# Side-chain choices in a nanobody against a FeoA family protein

Target, a FeoA family protein: MNAVESLRRLKVGDVAVIVKVAAGGELGRHIRDMGLAPGVEVMVMGRAPLNDPVELKVKGYCLALRNNEADHIMVRLEGRP

Starting nanobody (VHH): EVQLVESGGGVVQPGGSLRLSCAASGFTISTYSLYWYRQAAGIERELIASIGPDGSTNYVDSVKGRFTISRDNSENTMYLQMNSLRAEDTGLYYCAALGFPRVGGRYGIGKEYWGQGTLVTVSS

Here is the predicted structure of the unmutated complex.
Amino acid sequence: MNAVESLRRLKVGDVAVIVKVAAGGELGRHIRDMGLAPGVEVMVMGRAPLNDPVELKVKGYCLALRNNEADHIMVRLEGRP
Amino acid sequence: EVQLVESGGGVVQPGGSLRLSCAASGFTISTYSLYWYRQAAGIERELIASIGPDGSTNYVDSVKGRFTISRDNSENTMYLQMNSLRAEDTGLYYCAALGFPRVGGRYGIGKEYWGQGTLVTVSS
């Protein structure tokens, strides 16, 4: 079974599948409203280690997350280009 | 009208260098994240480098140490310096720009603009 990691730990170009969104309330709803849910594949397009955001490509669109949003998203790494 | 135009592609021998440019018009790049992608024949387009509005850079492992992404906001242009080129670097190179509007104090879905591509051929 592949290791589960925080989305913030990934490098640019990493492709991963969301395993868990560990946020409730409005934060959890916001994350899910952006299309981020278990089973969804994402690729990391960029990150600023000290500052927001984490930038993601999802099938059909791109989005950016604040670091505190990304902290609640656990993923399983699929591969790198 | 929003446009991104790549230039600087060409034919070069292995070990050589090229500098690609991506000139933007119809918007200012200062608040945009910028990206280089490449596409070899028969392969899906792959991200190779990014540069944020804050100047932070990211590279995939296959180009790290050989390629340098940069931006010049005053010229509204992004660059890719490619050194130590290899045959596997051959492909069509695209630039992309991504702006993220602030929605309710949070980031959200961004609009992505694409160039048409510039061809790089590395052959002996």

The site centered on target strands carrying Met45, Glu55, Lys57 and the stretch from Tyr61 to Ala64, bordered by loop residues Pro53 and Arg66 and by His30 on a helix.

All structures and changes in binding described here were computed, not measured. Each design was compared with the incumbent, the best design up to that point. Numbering is sequential along each chain, with no antibody scheme, and residues belong to the binder unless assigned to the target.

## 1. Phenylalanine 100 to leucine, tyrosine 107 to leucine

In CDR3, Phe100 lay against target Glu55, Leu63 and Ala64, and Tyr107 against target Asp52, Pro53, Ala64 and Arg66. Predicted affinity decreased sharply with the two leucines. No reliable pose emerged, suggesting that at least one ring supplied packing that leucine could not.

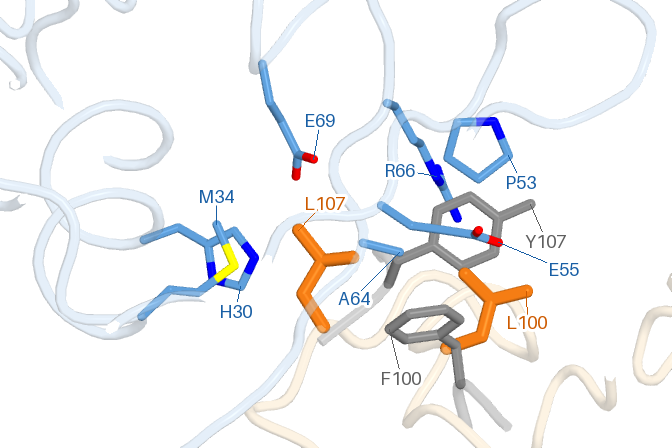
Phenylalanine 100 and tyrosine 107 to leucine (old side chains gray, new orange), with target Pro53, Glu55, Ala64 and Arg66 in blue. Dashes in these pictures mark polar contacts in a single prediction; only those that persist from model to model count as bonds in the text.

## 2. Isoleucine 29 to phenylalanine, arginine 102 to tyrosine

Ile29 in CDR1 had no lasting target contact, while Arg102 in CDR3 sat near another positive charge, target Arg66. The calculation strongly favored this design, which became the incumbent. Tyr102 hydrogen-bonded to that arginine, and Phe29 stayed out of steady contact. Relief of charge repulsion is a plausible reason, although neither edit was tested alone.

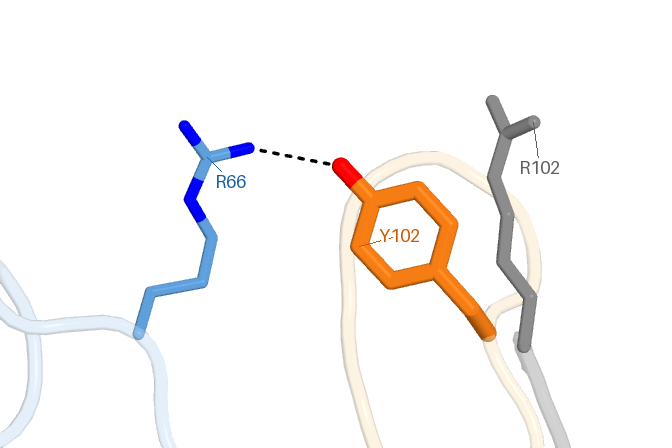
Arginine 102 to tyrosine, beside target Arg66.

## 3. Serine 33 to asparagine, arginine 106 to glutamate

Ser33 in CDR1 hydrogen-bonded to target Glu55, and Arg106 in CDR3 rested on target His30. Computed binding went down steeply, and the binder could not be placed with confidence. Asparagine may have fitted poorly, or glutamate may have been repelled by nearby target Glu26 and Glu69.

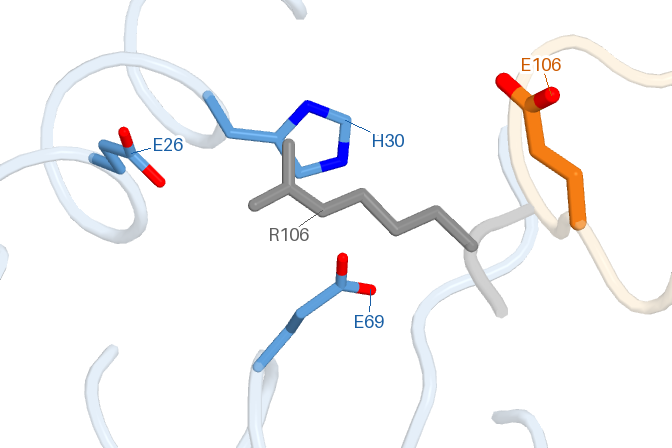
Arginine 106 to glutamate, with target Glu26, His30 and Glu69.

## 4. Glycine 110 to leucine

Gly110 in CDR3 shared a backbone hydrogen bond with target Cys62. Leucine brought a large predicted loss and left the pose uncertain. Backbone pairing draws two chains close together, probably leaving little room here for a side chain.

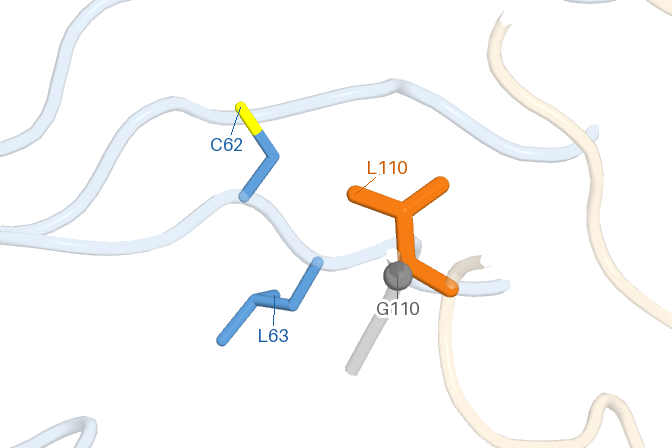
Glycine 110 to leucine, with target Cys62 and Leu63.

## 5. Tyrosine 35 to histidine

Tyr35 in CDR1 both touched target Met45 and hydrogen-bonded to target Glu55. The modelled interaction got weaker with histidine. The hydrogen bond survived, but the smaller ring lost the methionine, suggesting that this nonpolar contact mattered.

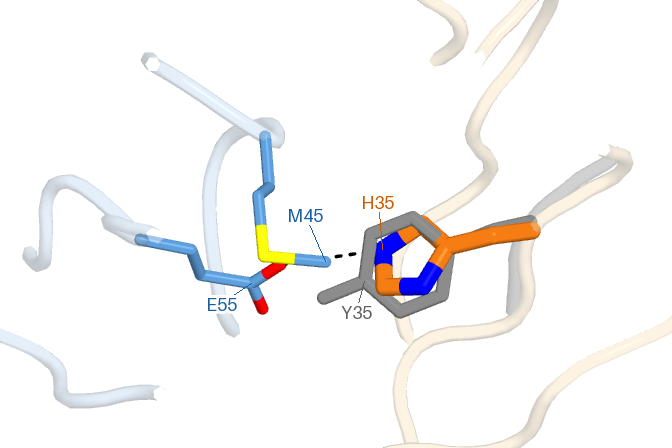
Tyrosine 35 to histidine, with target Met45 and Glu55.

## 6. Glycine 52 to leucine

Gly52 in CDR2 made no consistent contact with the target. Predicted affinity increased, and leucine was carried forward. Leu52 nestled against target Gly46, Arg47, Pro53 and Glu55, while Asn58 also gained contact with target Gly46. The added side chain apparently filled space that glycine had left empty.

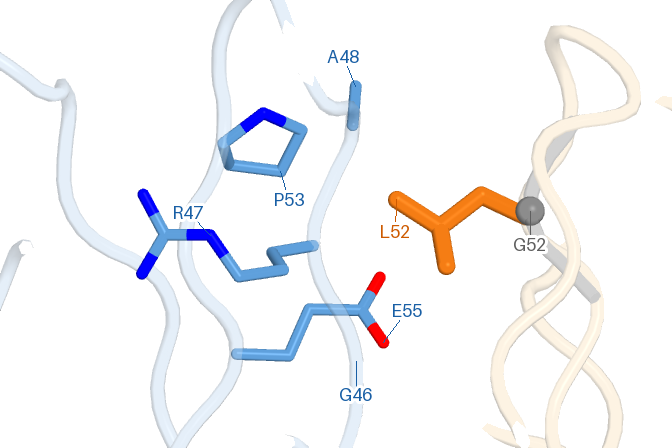
Glycine 52 to leucine, with target Gly46, Arg47, Ala48, Pro53 and Glu55.

## 7. Glycine 108 to phenylalanine

The backbone of Gly108 in CDR3 hydrogen-bonded to that of target Ala64. Phenylalanine was strongly disfavored by the calculation. The bond disappeared, the ring only grazed target Cys62, and Tyr107 lost target Pro53 and Arg66, although Glu112 gained target Met45. The added bulk probably pushed the loop out of position.

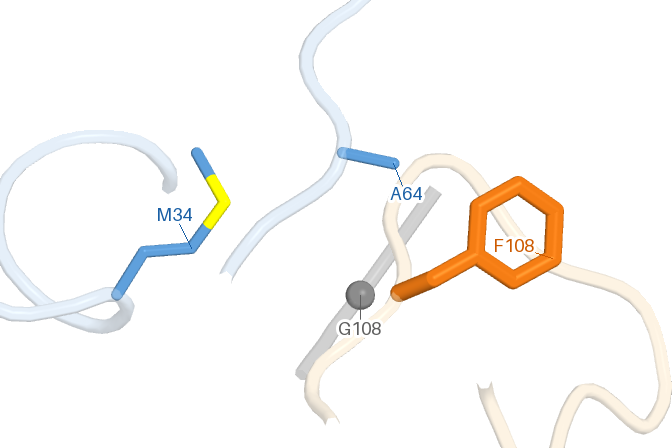
Glycine 108 to phenylalanine, with target Met34 and Ala64.

## 8. Serine 33 to arginine

The small Ser33 offered a hydrogen bond to target Glu55. With arginine, computed binding went far down, and no dependable pose was found. A positive charge might seem suited to glutamate, but this position probably lacked room for a longer side chain.

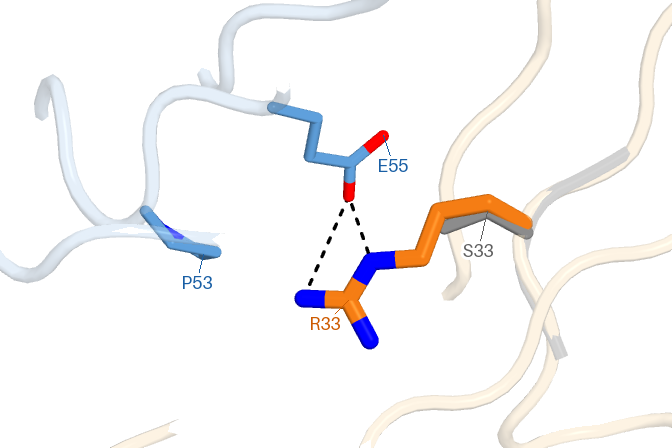
Serine 33 to arginine, with target Pro53 and Glu55.

## 9. Leucine 98 to threonine

Leu98 in CDR3 pressed against target Met45 and Cys62. Threonine gave a predicted gain and joined the incumbent. It only brushed those two residues, so the contacts do not explain the result. A smaller side chain may have eased crowding.

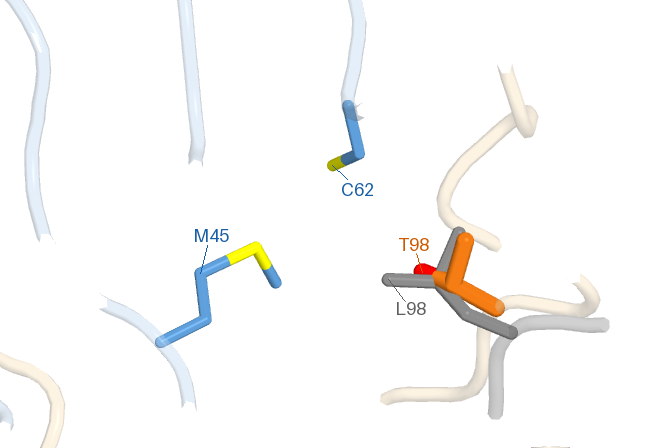
Leucine 98 to threonine, with target Met45 and Cys62.

## 10. Glycine 110 to valine

Gly110 still paired with the backbone of target Cys62. Predicted affinity decreased with valine. Val110 kept that bond and added packing on the cysteine, while Tyr102, Ile109 and Glu112 gained packing on target Arg66, Met34 and Met45, respectively. However, Gly108 lost its backbone bond to target Ala64, which apparently outweighed the additions.

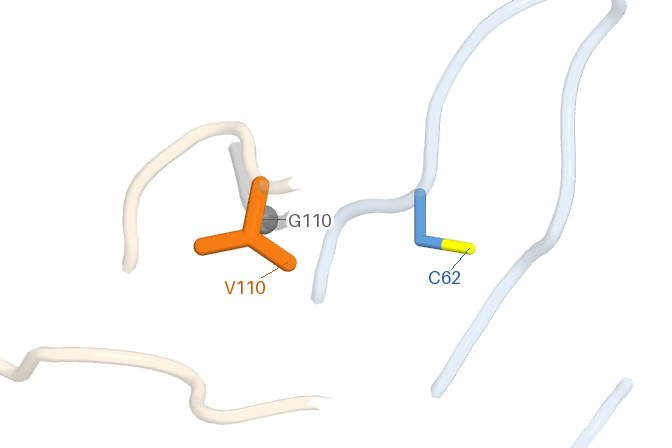
Glycine 110 to valine, beside target Cys62.

## 11. Glycine 110 to phenylalanine

An aromatic ring replaced the same glycine, the backbone partner of target Cys62. The modelled interaction got much weaker. Phe110 lay instead against target Val12, Met45 and Gly46, and the backbone bonds at binder positions 108 and 110 were gone. The ring seemed to fit only by changing how the binder sat.

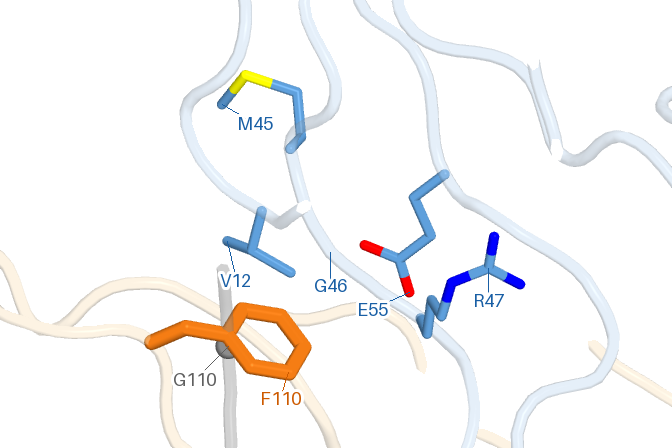
Glycine 110 to phenylalanine, with the old binder laid onto the new pose near target Val12, Met45 and Gly46.

## 12. Phenylalanine 100 to tyrosine

In the incumbent, Phe100 covered target Glu55, Cys62, Leu63 and Ala64. Computed binding was essentially unchanged, so phenylalanine stayed. Tyrosine made the same contacts, suggesting that the ring did the work and the hydroxyl added little.

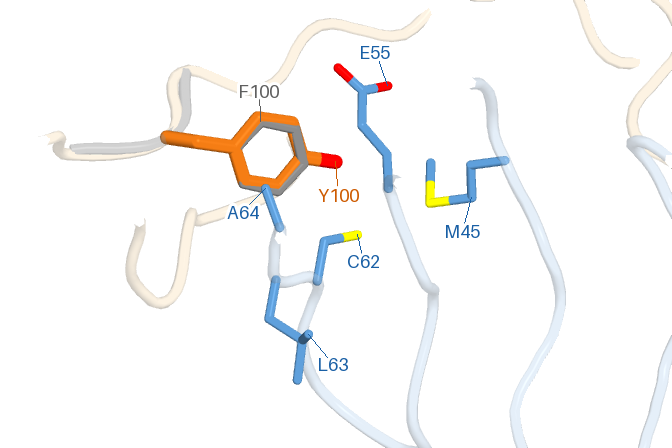
Phenylalanine 100 to tyrosine, with target Glu55, Cys62, Leu63 and Ala64.

## 13. Leucine 52 to asparagine

Leu52 sat among target Gly46, Arg47, Ala48, Pro53 and Glu55. A large predicted loss followed the edit. Asn52 hydrogen-bonded to the backbone of target Arg47, but leucine's packing vanished, and Ser56, Asn58 and Val60 also lost contacts. The polar bond was apparently a poor exchange for a broad nonpolar fit.

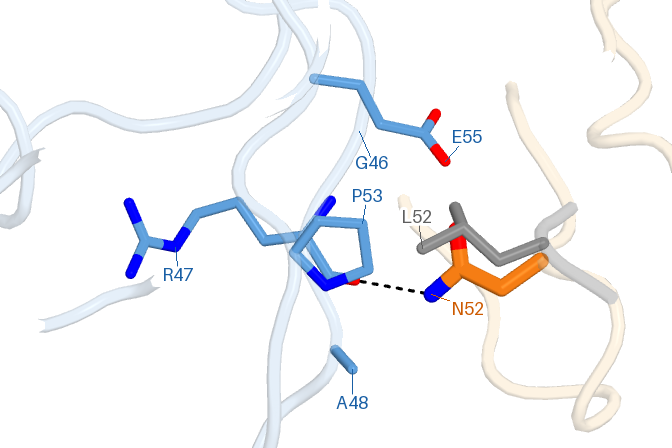
Leucine 52 to asparagine, with target Gly46, Arg47, Ala48, Pro53 and Glu55.

## 14. Serine 56 to phenylalanine

Ser56 in CDR2 touched target Ala48. Predicted affinity held about level, and the edit was not kept. Phe56 spread over target Arg47, Ala48 and Pro49, but Leu52 lost target Ala48 and Pro53, so the changes may have cancelled.

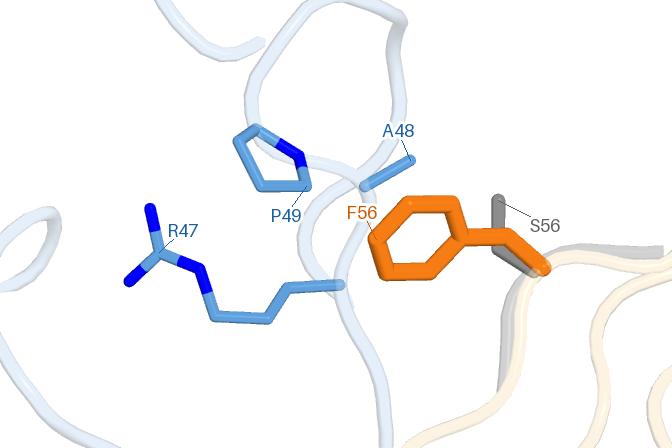
Serine 56 to phenylalanine, with target Arg47, Ala48 and Pro49.

## 15. Threonine 98 to leucine, isoleucine 109 to methionine

In CDR3, Thr98 skimmed target Met45 and Cys62, and Ile109 leaned on target Tyr61. The calculation strongly disfavored the pair. Leu98 regained its earlier packing and Met109 kept the tyrosine contact, so the contacts offer no clear cause. Reversing design 9 probably contributed, but methionine's share was not isolated.

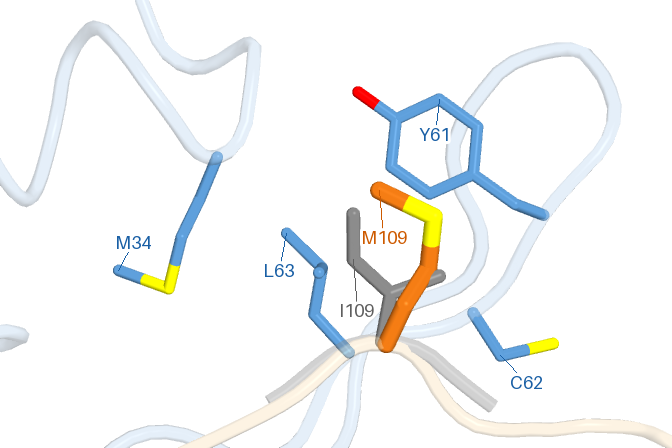
Isoleucine 109 to methionine, with target Met34, Tyr61, Cys62 and Leu63.

## 16. Serine 50 to alanine, leucine 52 to asparagine

Ser50 in CDR2 hydrogen-bonded to the backbone of target Met45, and Leu52 covered the patch around target Arg47 and Pro53. Computed binding dropped sharply. Ala50, lacking a hydroxyl, scarcely reached the methionine, while Asn52 again traded packing for a bond to the target Arg47 backbone. Asparagine alone had caused a large predicted loss, so alanine's effect remained unclear.

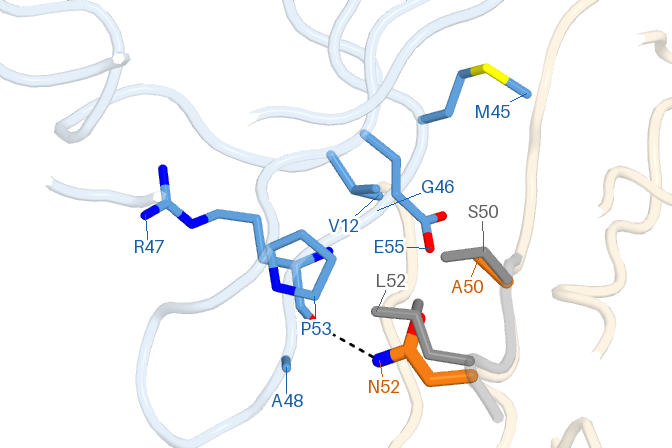
Serine 50 to alanine and leucine 52 to asparagine, with target Met45, Gly46, Arg47 and Pro53.

## 17. Tyrosine 107 to leucine, glutamate 112 to tryptophan

Tyr107 rested on target Pro53, Ala64 and Arg66. Glu112, also in CDR3, formed a salt bridge with target Lys57 and touched target Cys62. Predicted affinity decreased greatly, with no trustworthy pose. Design 1 shared Leu107 and fared similarly, which casts suspicion on that edit, although tryptophan's bulk could also have interfered.

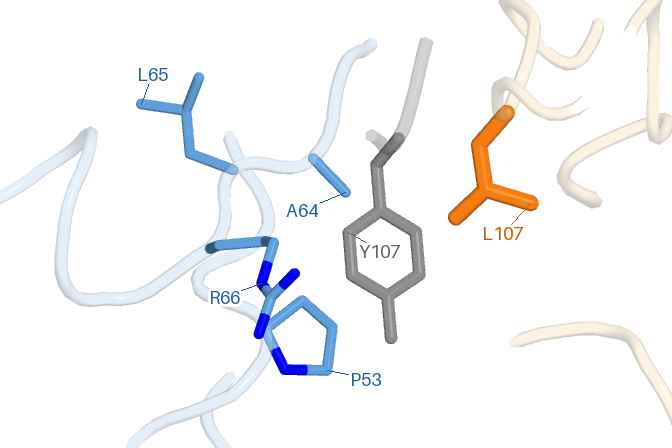
Tyrosine 107 to leucine, with the variant laid onto the earlier pose near target Pro53, Ala64, Leu65 and Arg66.

## 18. Glutamate 112 to glutamine

This edit removed the charge that Glu112 presented to target Lys57 while preserving its size. The modelled interaction stayed about as strong, and glutamate was retained. Gln112 still touched target Cys62, but the lysine lost both the salt bridge and a hydrogen bond with framework Tyr37. Those links may have been worth little in competition with water.

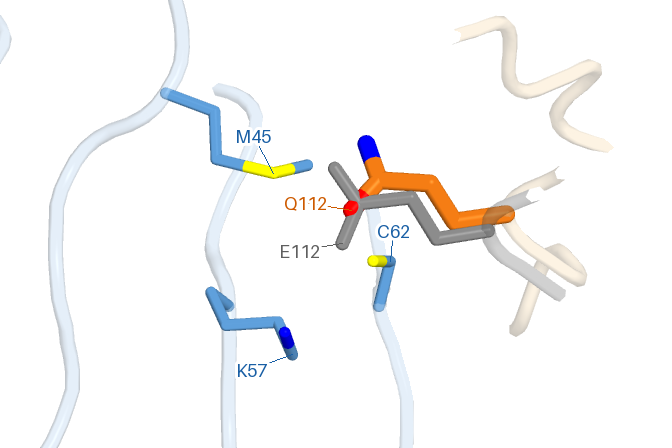
Glutamate 112 to glutamine, with target Met45, Lys57 and Cys62.

## 19. Tyrosine 35 to methionine, phenylalanine 100 to leucine

Tyr35 engaged target Met45 and Glu55, while Phe100 covered target Glu55 and Cys62 through Ala64. The result was a predicted loss. Leu100 kept the ring's partners, and Met35 kept the packing but not the hydrogen bond to target Glu55. Other contacts shifted in both directions. Together with design 5, this suggests that both roles of Tyr35 mattered, though Leu100 may share responsibility.

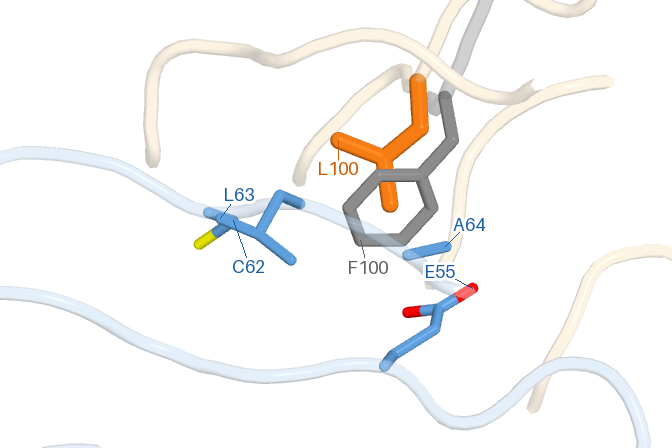
Phenylalanine 100 to leucine, with target Glu55, Cys62, Leu63 and Ala64.

## The best design and what the target wants

Design 9 was the best overall, carrying isoleucine 29 to phenylalanine, glycine 52 to leucine, leucine 98 to threonine and arginine 102 to tyrosine. Its interface was modelled with confidence, and its predicted affinity was far above that of the start.

Final sequence: EVQLVESGGGVVQPGGSLRLSCAASGFTFSTYSLYWYRQAAGIERELIASILPDGSTNYVDSVKGRFTISRDNSENTMYLQMNSLRAEDTGLYYCAATGFPYVGGRYGIGKEYWGQGTLVTVSS

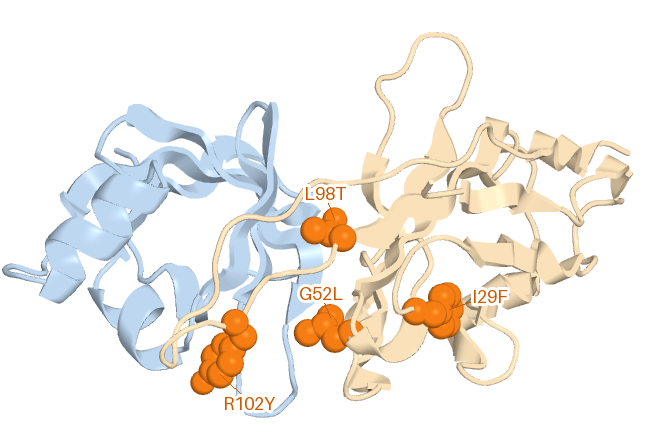
The final complex, with the target pale blue, the binder pale orange and side chains that differ from the start as orange spheres.

The predictions favor a CDR3 that pairs its backbone with target Ala64 and Cys62 through glycines at 108 and 110. Around that pairing, they support phenylalanine or tyrosine at 100 and, on evidence from paired edits only, tyrosines at 102 and 107. They also favor a small hydrogen-bonding serine at 33 facing target Glu55, tyrosine at 35 spanning target Met45 and Glu55, nonpolar leucine at 52, and threonine over leucine at 98. Position 56 tolerated a ring, and position 112 did not need its charge.

The calculations argue against side chains at 108 or 110, bulk at 33, polar asparagine at 52 and, probably, a positive charge beside target Arg66. Extra contacts brought no predicted gain when they came at the expense of the backbone pairing.